# Nanobody variants against a polymer-forming cytoskeletal protein

Target, a polymer-forming cytoskeletal protein from a Deltaproteobacteria bacterium: MRFWKKNSHSNHGATSVIDHGCDAQGRLSFVGTVAMNGKFQGEVFSADTLYLGAHGEIEAEVRVTVGIISGEVKGNITGGERIELSRTARIFGNIVTPVLVLEEGAVFDGQCKTSRQNGGESE

Starting nanobody, numbered sequentially: QVQLQESGGGLVQAGGSLRLSCAASAANFSDYLMGWYRQAPGKERAAAAAAESEDRTVAADSVKGRFTISRDNAKNTVYLQMNSLKPEDTAVYYCAAFDFGDHPGHYWGQGTQVTVSS

Co-folded model of the target and the binder:
């Protein structure tokens, strides 16, 4: 099953997409900064930032540019720039990202590879 | 290594349309998530639209229904069709490519200016 949700416009913060009490499955793609606090199974893609709240539970392949994770992920996470695991995070799977920030208290059961692709960024 | 070249920007009146193009020099172009970002004066750069594949795309709520991203993997090209343009769409528009493989990374074009006059 595919699941599509409109990203809400936000000037100053994250927009909630899957709230506490929701249980969904499929493929979720978004742009902009988005927060998830419910249950989701499948795949998550974003060219931008995902906040996974402390009550969020994702069983998915996660590919985002920045991931700020306070909830549970069962599956692999690829971060294009940075993955941050807050003290309540519970990760069961592998992480590939140039930068991993791990706060005291986070649970990470898997392998982490931190590498940056050879090539220039013009800025 | 990926190089991106944007084209199609310019000056347009409110209500008008523009089509941006981005040519990519990349092996395995179809493996990249492609996106269009924009940076308005005094604002942070923000995503307008992204394409995971020719069939899977997403747009920001602020442009949904007006902007359409598409990609042609055979031509290593991504497009942004911008309709019903508003003055608040004025920004530098950047093409971006995102590699989520074994060596994650981002590639950016130089940007193209879009100016929407009242």
């Amino acid at each position: 099953m595919r699941f599509w949700k409109k990203n809400s416009h936000s000037n100053h913060g994250a927009t909630s997409v899957i709230d506490h009490g929701c249980d969904a499955q499929g493929r979720l793609s978004f742009v902009g900064t988005v927060a998830m606090n419910g249950k989701f199974q499948g795949e998550v893609f974003s060219a931008d930032t995902l906040y996974l709240g402390a009550h969020g539970e994702i069983e998915a392949e996660v590919r985002v540019t920045v991931g700020i994770i306070s909830g549970e992920v069962k599956g692999n996470i690829t971060g294009g720039e940075r993955i941050e695991l807050s003290r309540t995070a519970r990760i069961f799977g592998n992480i590939v990202t140039p930068v991993l920030v791990l706060e005291e208290g986070a649970v990470f059961d898997g392998q982490c590879k931190t590498s940056r692709q050879n090539g220039g960024e013009s800025e | 290594q990926v190089q991106l070249q944007e084209s199609g920007g310019g000056l347009v009146q409110a209500g008008g349309s523009l089509r941006l193009s981005c040519a990519a020099s990349a092996a395995n172009f179809s493996d990249y998530l492609m996106g269009w970002y924009r940076q308005a004066p005094g604002k942070e750069r923000a995503a307008a639209a992204a394409a995971e594949s020719e069939d899977r795309t997403v747009a920001a709520d602020s442009v949904k229904g007006r902007f359409t991203i598409s990609r042609d993997n055979a031509k290593n090209t991504v497009y942004l069709q911008m309709n019903s343009l508003k003055p608040e769409d004025t920004a530098v528009y950047y093409c971006a490519a995102f590699d989520f493989g074994d060596h994650p990374g981002h590639y950016w074009g130089q940007g193209t200016q879009v100016t929407v006059s009242s």

Every structure and outcome here reflects how a prediction model sees the interface, and none comes from an experiment.

1. The first variant changes D to S at position 99 and Y to F at position 107, both in CDR3. Each original residue hydrogen-bonds to target Q117, and Y107 also rests against it. The result is a predicted loss, with no reliable binding pose, so the starting design remains the current lead. Losing the carboxylate or the tyrosine hydroxyl may matter, but their effects cannot be separated.

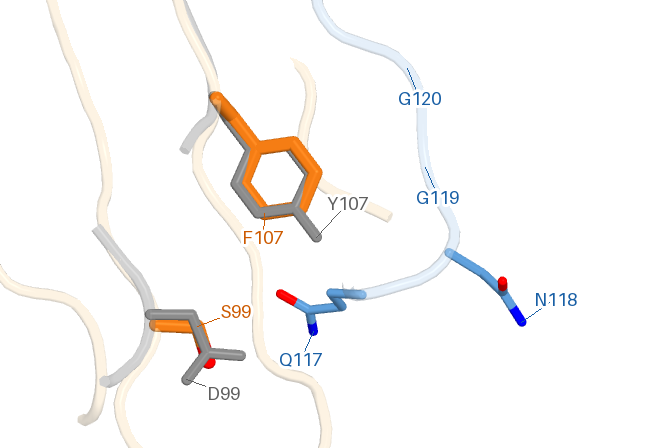
Changes D to S at 99 and Y to F at 107, overlaid on the earlier pose near target Q117, with old side chains gray, new ones orange and target residues blue. Throughout, dashed lines are the polar contacts of just the one model drawn; the discussion ignores those that don't recur across predictions.

2. Next come E to Q at position 52 in CDR2 and D to E at position 99. E52 forms a salt bridge with target R27 and touches target F45, while D99 bonds to target Q117. The pair is expected to hurt, and the model cannot place the binder with confidence. Neutralizing an acid beside a target arginine is one plausible cause.

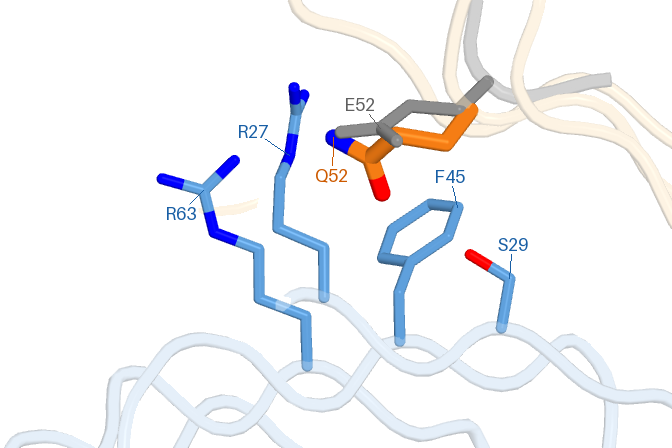
E to Q at position 52, near target R27, F45 and R63.

3. This variant combines F to Y at position 98 with D to Q at position 102, both in CDR3. F98 lies against target A47, and the D102 backbone hydrogen-bonds to target K113 and S115. It is inferior by the score and has no dependable pose. A hydroxyl at 98 may suit the alanine poorly, though either change could be responsible.

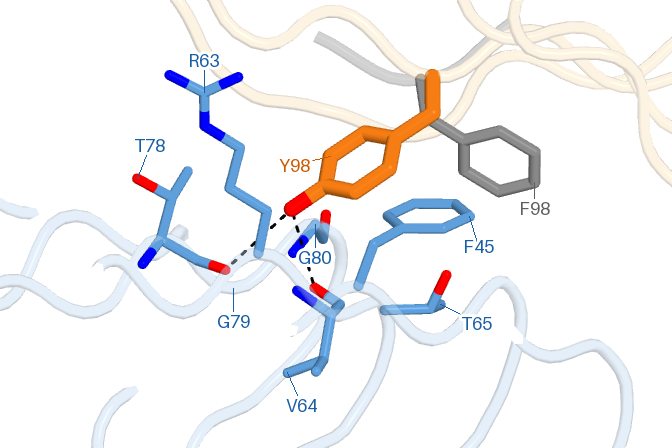
F to Y at position 98, with target F45, R63, V64 and T65.

4. The only change is R to Y at position 56 in CDR2, where the arginine presses against target R27 despite their shared positive charge. This is predicted to diminish binding, and the placement becomes uncertain. Removing an apparent repulsion would seem favorable, so the contacts do not explain the result.

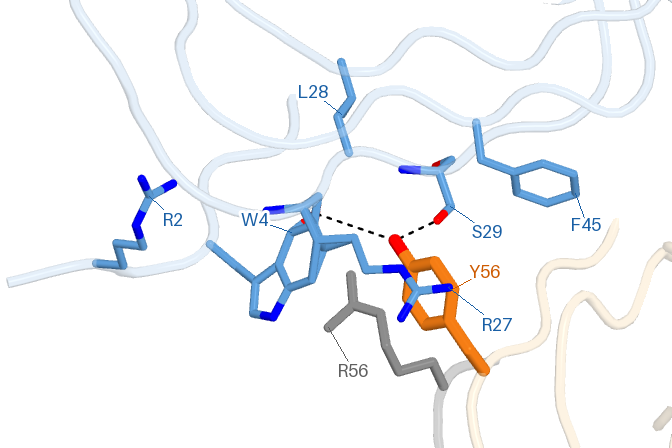
R to Y at position 56, near target R27, L28 and S29.

5. Two small residues grow: A to E at position 50 in CDR2 and G to R at position 101 in CDR3. A50 grazes target V31 and A47, and G101 grazes target T78 and V96. The variant is expected to be a weaker binder. No convincing complex emerges, perhaps because long, charged side chains fit badly beside these largely nonpolar neighbors.

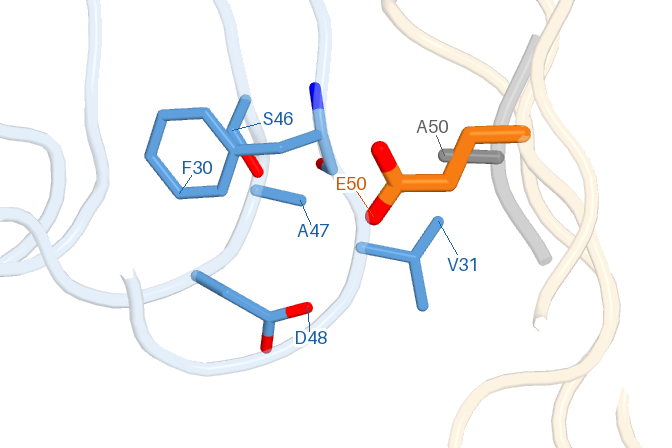
A to E at position 50, near target V31, A47 and D48.

6. A single change, E to D at position 52, shortens the acid that reaches target R27 and F45. A predicted loss follows, without a trustworthy pose. Since the charge is retained, the extra reach of glutamate probably matters.

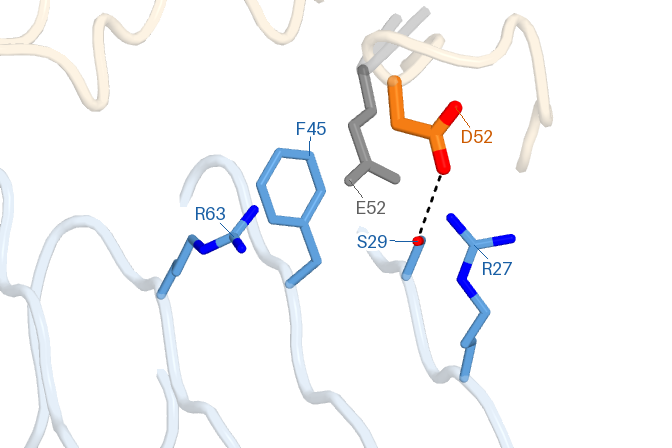
E to D at position 52, with target R27, S29, F45 and R63.

7. Here R to I at position 56 accompanies F to Q at position 98. The old side chains lean on target R27 and A47, respectively. By the score this variant is inferior, and its pose is unresolved. It may suffer from losing the arginine, as in variant 4, or from added polarity at 98.

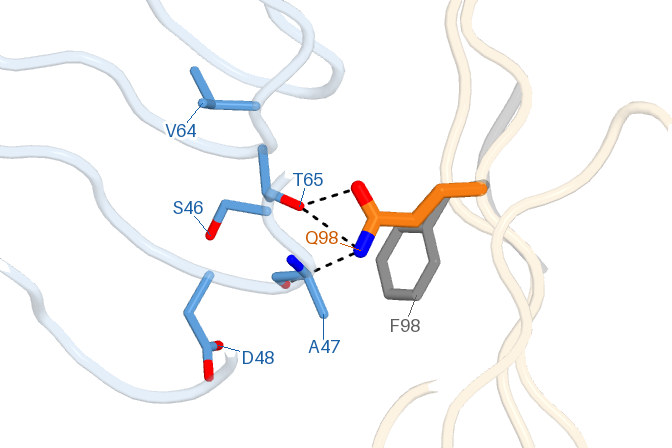
F to Q at position 98, near target A47, D48 and T65.

8. CDR3 receives F to I at position 98 and G to Q at position 105. F98 contacts target A47, while G105 only brushes target G80 and Q117. The outcome is a predicted gain, and both changes enter the current lead. I98 has no stable target contact, and Q105 just reaches target G80. The pose shifts, adding a backbone hydrogen bond between binder framework A47 and target D48. Binder Y37 stops packing against target A47, and binder H106 and Y107 lose their hydrogen bonds to target E81 and Q117. The benefit may come from this repositioning, and neither change can take sole credit.

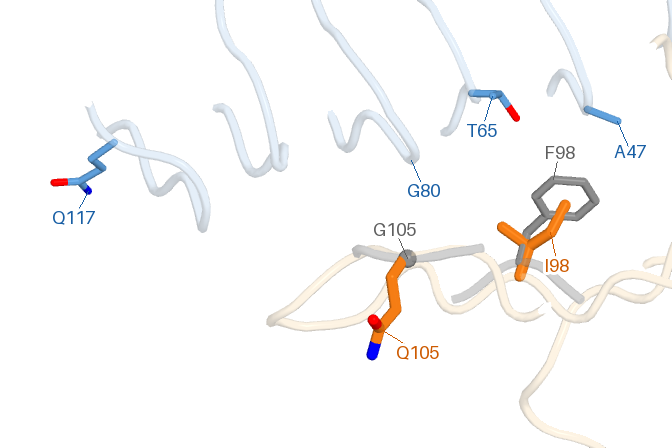
F to I at position 98 and G to Q at position 105, with target A47, T65, G80 and Q117.

9. The change is I to H at position 98, where isoleucine makes no lasting contact with the target. It is expected to hurt greatly, and the model finds no reliable pose. One inference is that an aliphatic residue here supports the shape of CDR3 in a way a polar ring cannot.

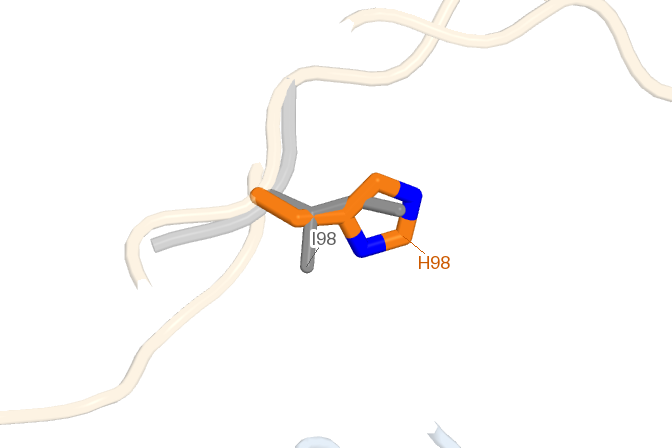
I to H at position 98, overlaid on the earlier pose, with no target residue close enough to draw.

10. In CDR3, F to L at position 100 joins P to M at position 104. F100 sits against target F45, R63, V64 and T78, and P104 against target T78 and V96. The predicted loss is large, with no settled placement. Both replacements are hydrophobic, suggesting that the aromatic ring, the rigid proline or both supply something more specific.

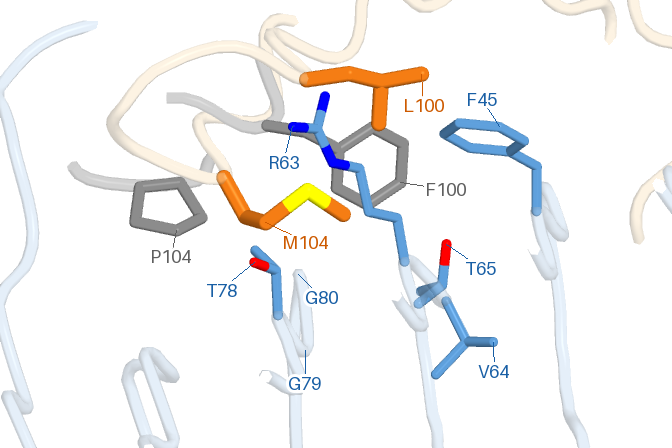
F to L at position 100 and P to M at position 104, with target F45, R63, V64 and T78.

11. F to L at position 100 now pairs with P to I at position 104, replacing the same residues around target T78. This variant is far inferior by the score and also lacks a credible pose. A branched residue at 104 offers no rescue, and the shared leucine could account for both results.

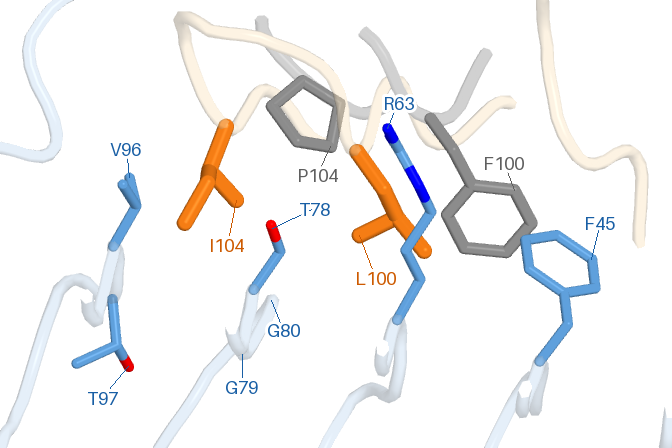
F to L at position 100 and P to I at position 104, with target F45, R63, T78 and V96.

12. Two CDR3 histidines change: H to F at position 103 and H to I at position 106. H103 skims target K113, while H106 hydrogen-bonds to target T65 and lies against it and target G80. Together they are predicted to boost binding, and the variant becomes the current lead. F103 rests on target K113 and S122, and I106 keeps the contact with target G80. Better nonpolar packing, perhaps along the lysine's hydrocarbon stem, may outweigh the lost hydrogen bond.

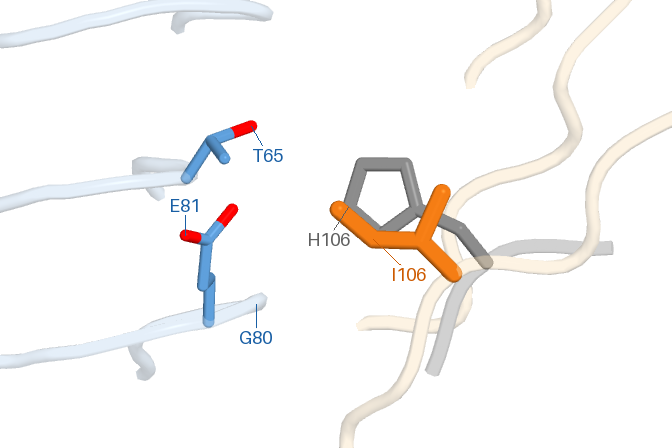
H to I at position 106, near target T65, G80 and E81.

13. F to H at position 100 alters the ring that meets target R63, V64 and T78. A much weaker binder is expected, and its placement is unreliable. This isolated change suggests that the site needs a larger, more hydrophobic ring than histidine offers.

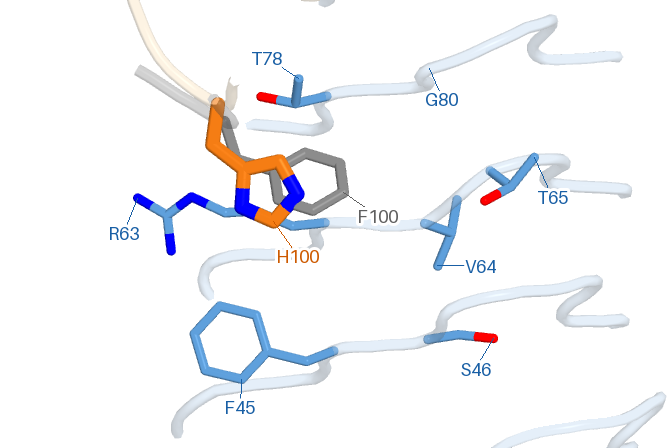
F to H at position 100, with target R63, V64 and T78.

14. This variant carries I to T at position 98 and F to W at position 100. In the current lead, I98 touches target A47, and F100 covers target R63, V64 and T78. The combination is predicted to diminish binding. W100 keeps those neighbors and adds target F45, whereas T98 has no persistent contact. Either the polar threonine or the bulkier ring could be the cost, so wider contact does not guarantee a gain.

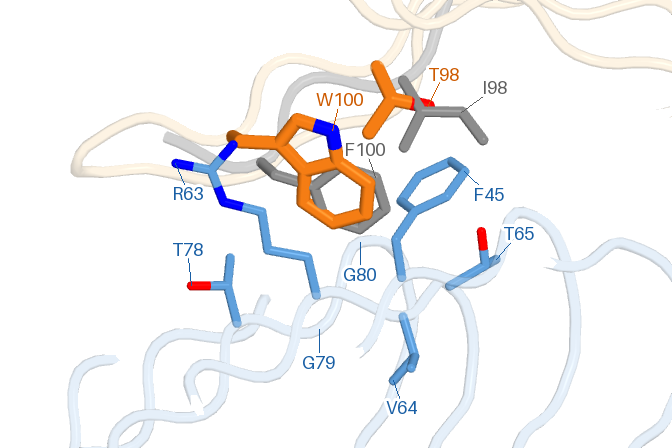
I to T at position 98 and F to W at position 100, with target F45, R63, V64 and T78.

15. The changes are F to Q at position 100 and G to Y at position 101. F100 engages target R63, V64 and T78, and G101 lightly touches target T78 and V96. A large predicted loss results, with no well-defined complex. Polarity at 100 is a likely cause, given variant 13, and tyrosine may also crowd the loop.

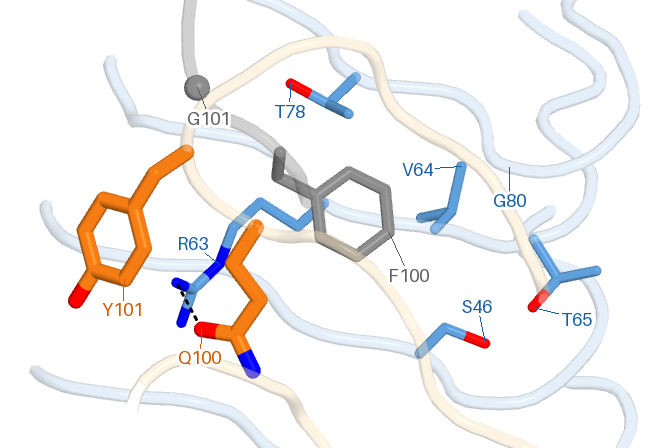
F to Q at position 100 and G to Y at position 101, with target R63, V64 and T78.

16. F to D at position 103 comes with Q to S at position 105. F103 lies on target K113 and S122, and Q105 grazes target G80. Predicted binding is essentially unchanged, so the current lead stays. D103 only brushes target R116, and S105 still grazes target G80. Binder P104 gains packing with target P98, and binder I106 with target E81, which may offset the missing ring.

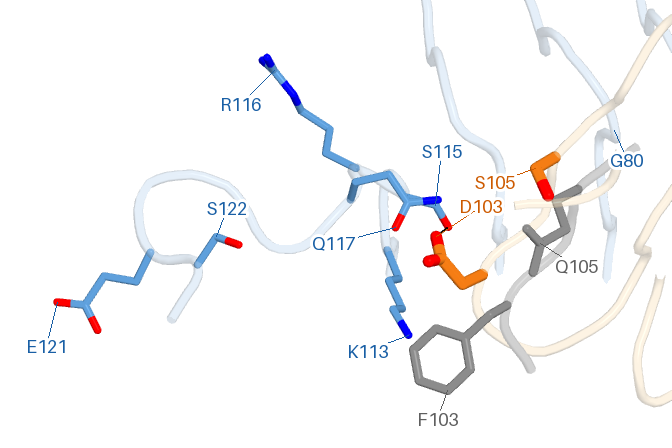
F to D at position 103 and Q to S at position 105, with target G80, K113, R116 and S122.

17. In CDR1, L to P at position 33 replaces a residue in marginal contact with target A47. The variant is far superior by the score and becomes the current lead. P33 and binder A50 now both pack against target F45, and binder I106 reaches target E81. The compact, rigid proline probably lets the binder sit more snugly around the target's aromatic ring.

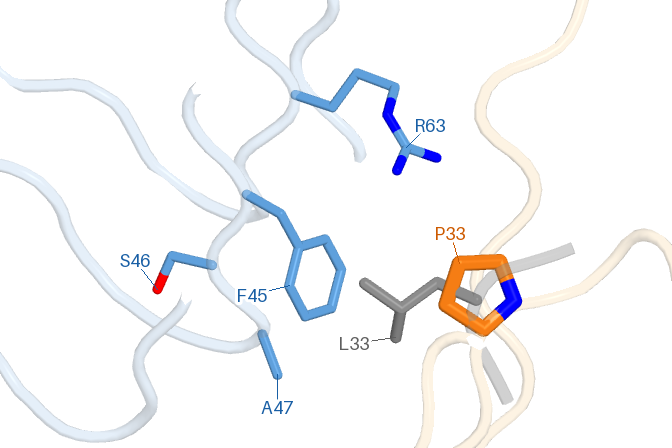
L to P at position 33, near target F45, S46 and A47.

18. A to L at position 59 enlarges a CDR2 residue that scarcely touches target V31. The predicted effect is neutral, and the change is not kept. Leucine makes the same faint contact, suggesting that this position is peripheral.

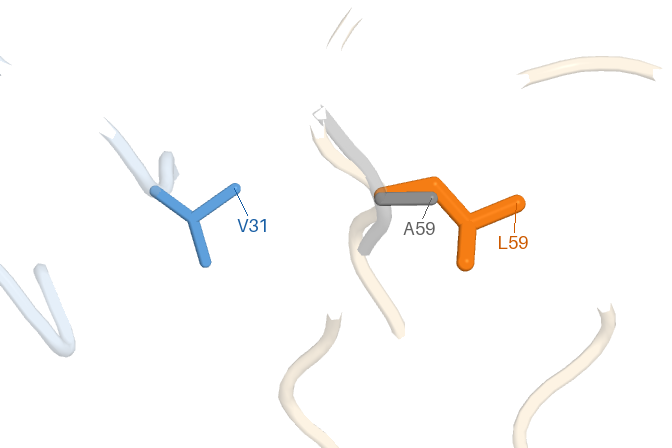
A to L at position 59, beside target V31.

The best design is variant 17, which has a confidently modelled interface and is expected to be a far stronger binder than the start. It carries L to P at position 33, F to I at 98, H to F at 103, G to Q at 105 and H to I at 106.

Final sequence: QVQLQESGGGLVQAGGSLRLSCAASAANFSDYPMGWYRQAPGKERAAAAAAESEDRTVAADSVKGRFTISRDNAKNTVYLQMNSLKPEDTAVYYCAAIDFGDFPQIYWGQGTQVTVSS

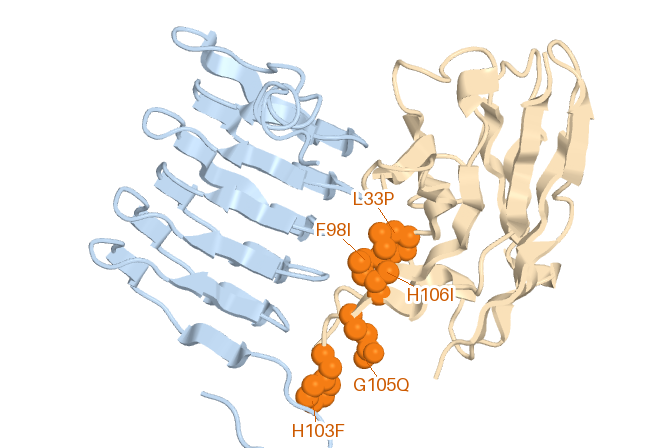
The whole final complex, with the target pale blue, the binder pale orange and side chains that differ from the start as orange spheres.

The predictions favor close nonpolar packing around target F45. Proline at binder position 33 is the clearest gain, and binder A50 and F100 meet the same ring. Position 100 also covers target R63, V64 and T78, and does best with phenylalanine. Position 52 favors glutamate, which in the final model hydrogen-bonds to target S29 and forms a salt bridge with target R63. Arginine is preferred at 56, despite the nearby target R27.

Along CDR3, the favored design places isoleucine at 98 against target A47, proline at 104 against target T78 and V96, and isoleucine at 106 against target T65 and E81, although the evidence for 104 and 106 comes only from paired changes. Hydrogen bonds involving the backbone link binder Y37, A47 and D102 to target A47, D48 and K113, respectively. Binder positions 59, 103 and 105 appear more tolerant. The predictions argue against polar residues at 98 or 100 and a shorter acid at 52, and, less certainly, against bulky replacements for the binder's small A50 and G101.